Nanobody design against a Beggiatoa acetyltransferase

The target is an acetyltransferase (N-acetylglutamate synthase) from Beggiatoa.

Target sequence: MAFISVAEPDDLSRIQRLLIDCHLPFEDLTPAHLQRFWVVKQGLTCIASIGLEEWGDIGLLRSLAVRFPHRNNDLASELVDMAELYAKDQKLKALYLLTTTAVAFFSKRHYQLITRENFPEVLKQTAEFHSLCPATAVCMWKPL

Starting nanobody, numbered sequentially like the target: EVQLVESGGGLVQAGGSLRLSCVASGITFGNYRMAWYRQPPGNERDWVATIWDGNTYYADSVKGRFTVSRDNAKNTLYLQMNSLEPEDTATYYCWDYYNEIWGQGTLVTVSS

All structures and effects described here are predictions from a structural model, and none has been verified by experiment.

1. The first candidate combines G30N in CDR1 with Y97F and Y98Q in CDR3, and ranks worse than the starting design. Originally, G30 has no lasting contact, Y97 lies against target H23, L24 and P25, and Y98 covers target S131, L132 and C133. The candidate cannot be placed reliably on the target. Losing a hydroxyl at 97 or a ring at 98 may matter, but the three effects cannot be separated.

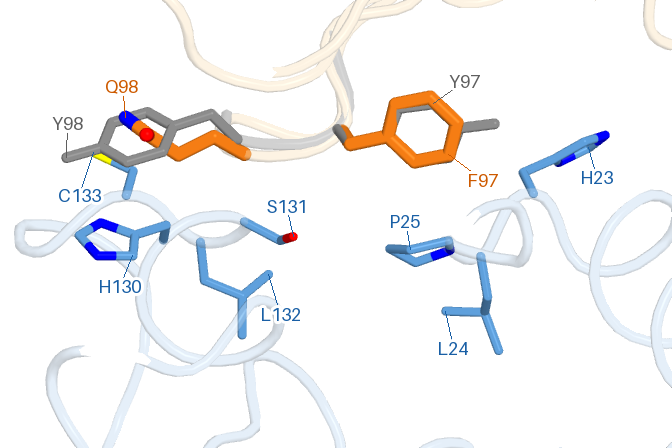
Y98Q and Y97F are overlaid on the earlier pose near target H23–P25 and H130–C133, with old side chains gray, new ones orange and target residues blue. These views use one predicted model apiece and draw its polar contacts as dashes; the text counts only contacts that most of the models share.

2. With R33M, Y57Q and Y98F, the modelled interaction gets much weaker. In the starting design, R33 in CDR1 rests on target P25 and forms a salt bridge with target E27, which Y57 in CDR2 also touches. Methionine cannot supply that positive charge, a plausible cost, although no dependable pose is available to confirm it.

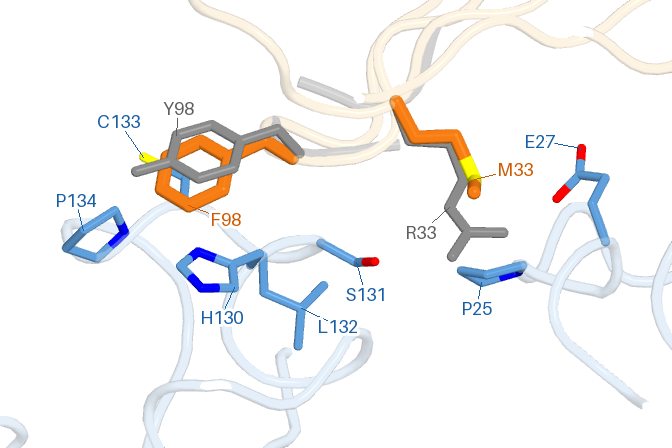
R33M and Y98F are overlaid on the earlier pose near target P25, E27 and H130–P134.

3. T50V, Y97R and Y98K together are predicted to be very damaging. Valine resembles threonine in shape but lacks the hydroxyl that lets T50, in CDR2, hydrogen-bond to target E27. Two CDR3 rings also give way to flexible, positive side chains, which may suit their largely uncharged partners poorly. The new contacts are unknown because the binder's placement is uncertain.

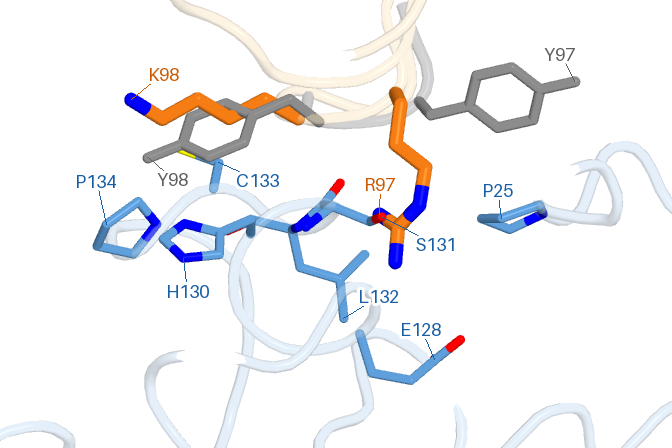
Y97R and Y98K are superimposed on the earlier pose beside target P25 and H130–P134.

4. The CDR3 pair Y98W and E100D is expected to reduce affinity. The larger W98 spreads over target H130, S131, C133, P134 and A135, with a backbone hydrogen bond to A135. The shorter D100 touches target P134 but lacks the glutamate's hydrogen bond to target T100. Binder R33 and W52 gain contacts, while W95 loses its bond to the backbone of target H23 and Y97 leaves target H23 and L24. The losses apparently outweigh the gains.

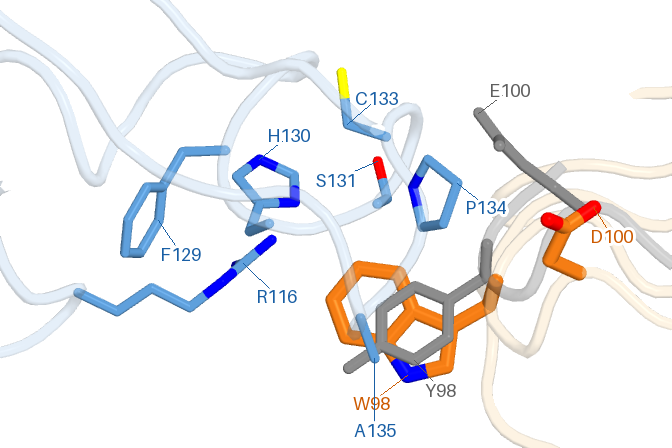
Y98W and E100D appear with target R116 and F129–S131, C133, P134 and A135.

5. A candidate carrying Y57L, Y97F and Y98M ranks far worse, so the starting design remains the best so far. The three tyrosines lie against target E27, H23–P25 and S131–C133, respectively. Their replacements are hydrophobic but lack all three hydroxyls and two of the rings. No convincing complex emerges, which suggests that hydrophobicity alone is insufficient across these sites.

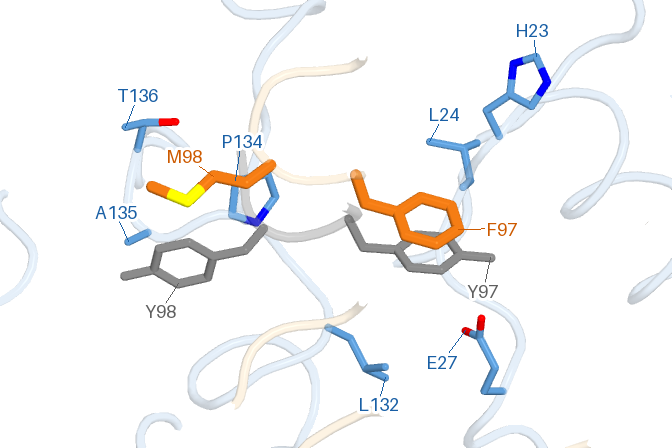
Y98M and Y97F are shown with target H23, L24, E27, L132 and P134–T136.

6. N31R, Y57L and Y97S make the modelled interaction stronger, and all three are carried forward. The pose shifts. Whereas N31 in CDR1 has no regular partner, R31 lies along target H130 and hydrogen-bonds to its side chain and backbone, while its own backbone bonds to target S131. L57 touches target F26 as well as E27. The small S97 gives up target H23–P25 and bonds to the backbone of target L132. Binder Y32 now meets target S131, and R33 adds a backbone bond to that serine and packing against target E27. Binder Y37 and W95 release target H23, and W52 leaves target A127. A better anchored CDR1 probably compensates, though no single substitution can take the credit.

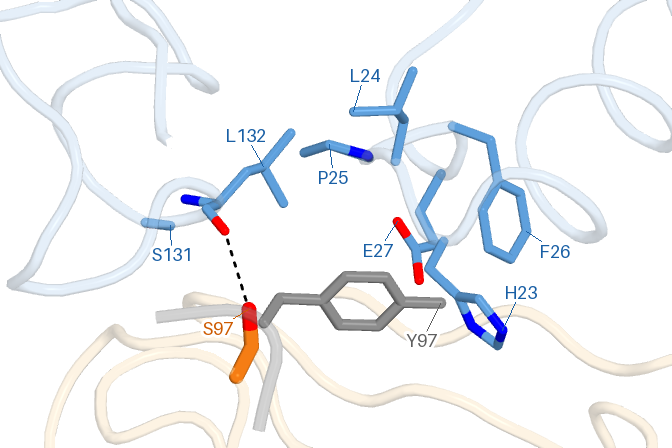
Y97S is shown among target H23–E27, S131 and L132.

7. T50S alone is predicted to be advantageous, and joins the best design so far. Serine preserves both the hydrogen bond and the packing with target E27. Elsewhere, binder R33 leaves target P25, W52 leaves target D28, and S97 loses its bond to target L132. The contacts therefore do not explain the gain, although removing a methyl group might ease crowding.

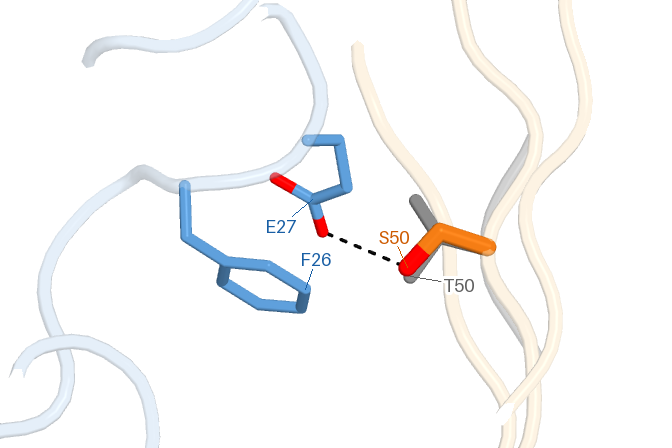
T50S sits beside target F26 and E27.

8. Adding Y32T and W95T gives a candidate that ranks worse than the best design so far. Y32 rests against target S131, which the smaller threonine only grazes, and neither residue at binder position 95 has a persistent contact. The backbone bond from R31 to target S131 disappears, as do the packing and backbone bond that Y98 by now makes with target A135. The ring at 32 may help hold the binding loops in place.

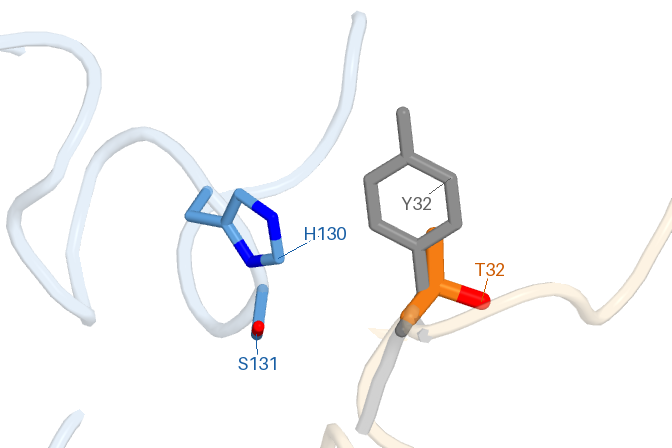
Y32T is shown next to target H130 and S131.

9. Y32K, R33K and S50N are expected to reduce affinity sharply. Before the change, Y32 touches target S131, S50 bonds to target E27, and R33 links target E27 with S131 and L132. Lysine retains arginine's charge but not its flat group of hydrogen-bond donors, and asparagine is bulkier than serine. The candidate finds no reliable pose, hinting that geometry matters here along with charge.

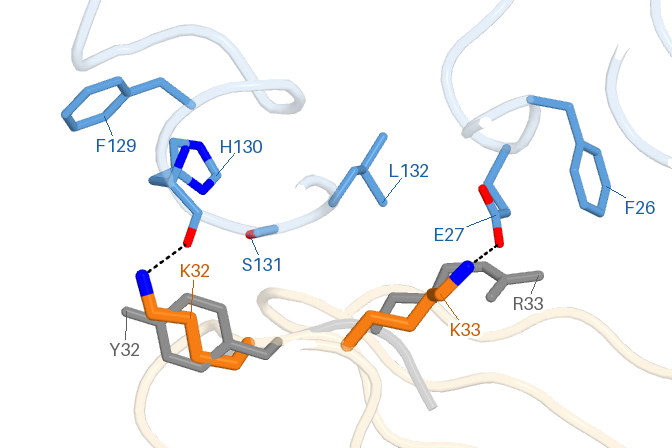
R33K and Y32K appear with target F26, E27 and F129–L132.

10. With M34T in CDR1 and W95T in CDR3, the candidate ranks better and becomes the best design so far. Neither position contacts the target consistently before or after, so any benefit is presumably indirect, perhaps through how the loops are supported. W95T also occurs in candidate 8, which points toward Y32T as the problem there, but neither retained substitution is tested alone.

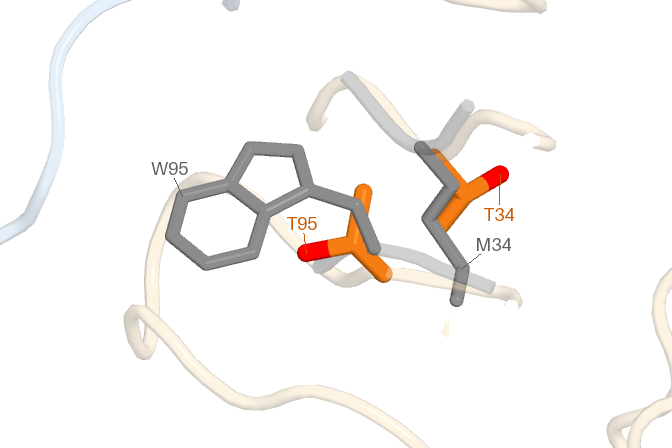
W95T and M34T are shown with no target residue close enough to draw.

11. The pair Y32H and S50K is predicted to be severely damaging. Histidine offers a smaller ring where Y32 meets target S131, and lysine replaces the hydroxyl that bonds to target E27. A positive charge might seem attractive beside that glutamate, but lysine may be too long for the space. With no trustworthy pose, either substitution could be responsible.

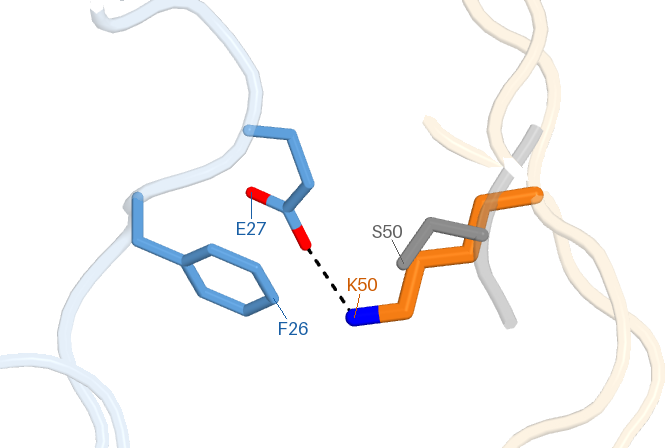
S50K is shown near target F26 and E27.

12. After R31K, Y32A and R33Y, the modelled interaction becomes far weaker. The original three residues hold target H130–L132, and R33 also supplies the salt bridge to target E27. The substitutions remove hydrogen-bond donors at 31, the ring at 32 and the charge at 33, which probably explains why the binder has no well-defined position.

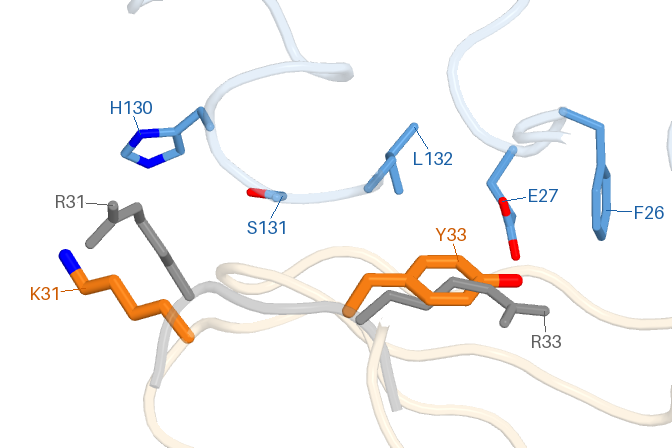
R33Y and R31K are overlaid on the earlier pose near target F26, E27 and H130–L132.

13. S97F on its own ranks worse. Serine only brushes target L132 and P134, and phenylalanine adds merely a glancing contact with target E27. Binder R33 regains target P25, but D53 in CDR2 loses its contact with target H130. In this pose, the ring seems to disturb its neighbours without finding useful packing of its own.

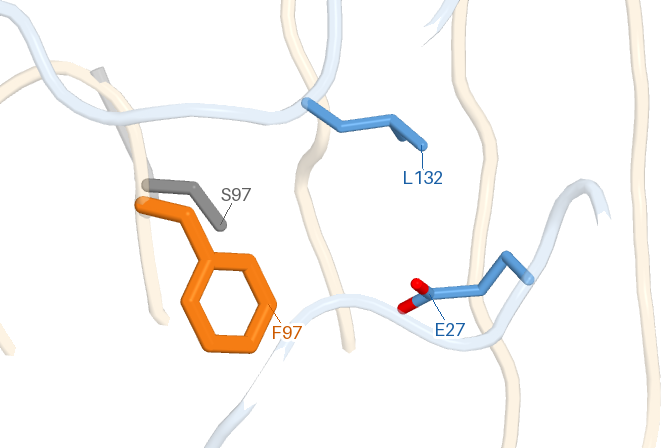
S97F is shown with target E27 and L132.

14. Combining Y32L with Y98F is expected to reduce affinity greatly. In the best design so far, Y32 lies against target S131, while Y98 covers target P134 and A135 and forms a backbone bond with the latter. Phenylalanine could in principle keep that bond, so the missing hydroxyl at 98 or ring at 32 may be the cause. The complex is too uncertain to tell which.

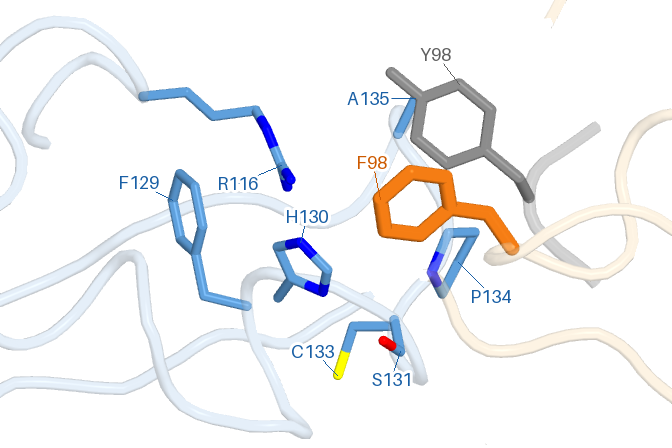
Y98F appears with target R116, F129–S131 and C133–A135.

15. The single substitution E100G weakens the modelled interaction. Binder E100 lies against target P134 and hydrogen-bonds to target T136, whereas glycine maintains neither contact. That loss is the likely explanation, and extra flexibility in CDR3 may add to it.

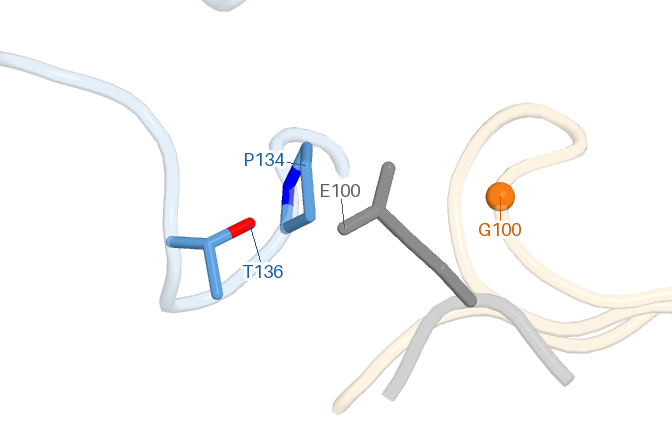
E100G is shown beside target P134 and T136.

The best design overall is candidate 10, which carries N31R, M34T, T50S, Y57L, W95T and Y97S. It ranks far better than the starting design, and its interface is predicted with confidence.

Final sequence: EVQLVESGGGLVQAGGSLRLSCVASGITFGRYRTAWYRQPPGNERDWVASIWDGNTLYADSVKGRFTVSRDNAKNTLYLQMNSLEPEDTATYYCTDSYNEIWGQGTLVTVSS

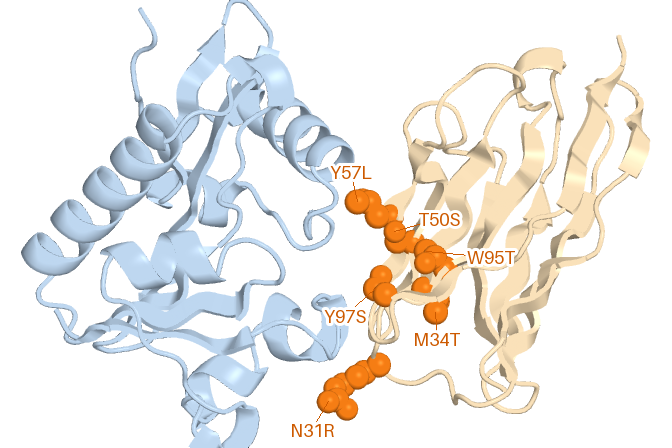
The final complex shows the target in pale blue and the binder in pale orange, with side chains that differ from the start as orange spheres.

The predictions favor a binder that joins two target patches, the F26–E27 loop and the stretch from H130 to T136. In CDR1, they favor arginine at 31 against target H130, tyrosine at 32 against target S131, and arginine at 33 to pair with target E27 while touching L132. In CDR2, a small hydroxyl side chain suits position 50, with serine preferred to threonine. W52 spans both patches, D53 meets target H130, and leucine at 57 fits against target F26 and E27.

In CDR3, the predictions favor serine over phenylalanine at 97, tyrosine at 98 against target P134 and A135, and glutamate at 100 to reach target T136. Threonines at binder positions 34 and 95 are favored as a pair. Framework D46 forms a salt bridge with target R17, and W47 covers target I20 and F26, although these two binder residues, like W52 and D53, are never varied.

The clearest changes to avoid are a bulky ring at 97 in the final pose and loss of the side chain at 100, each predicted to be damaging alone. Replacing Y32, R33 or Y98, or putting valine, asparagine or lysine at 50, also ranks worse every time, but that evidence comes only from combined substitutions.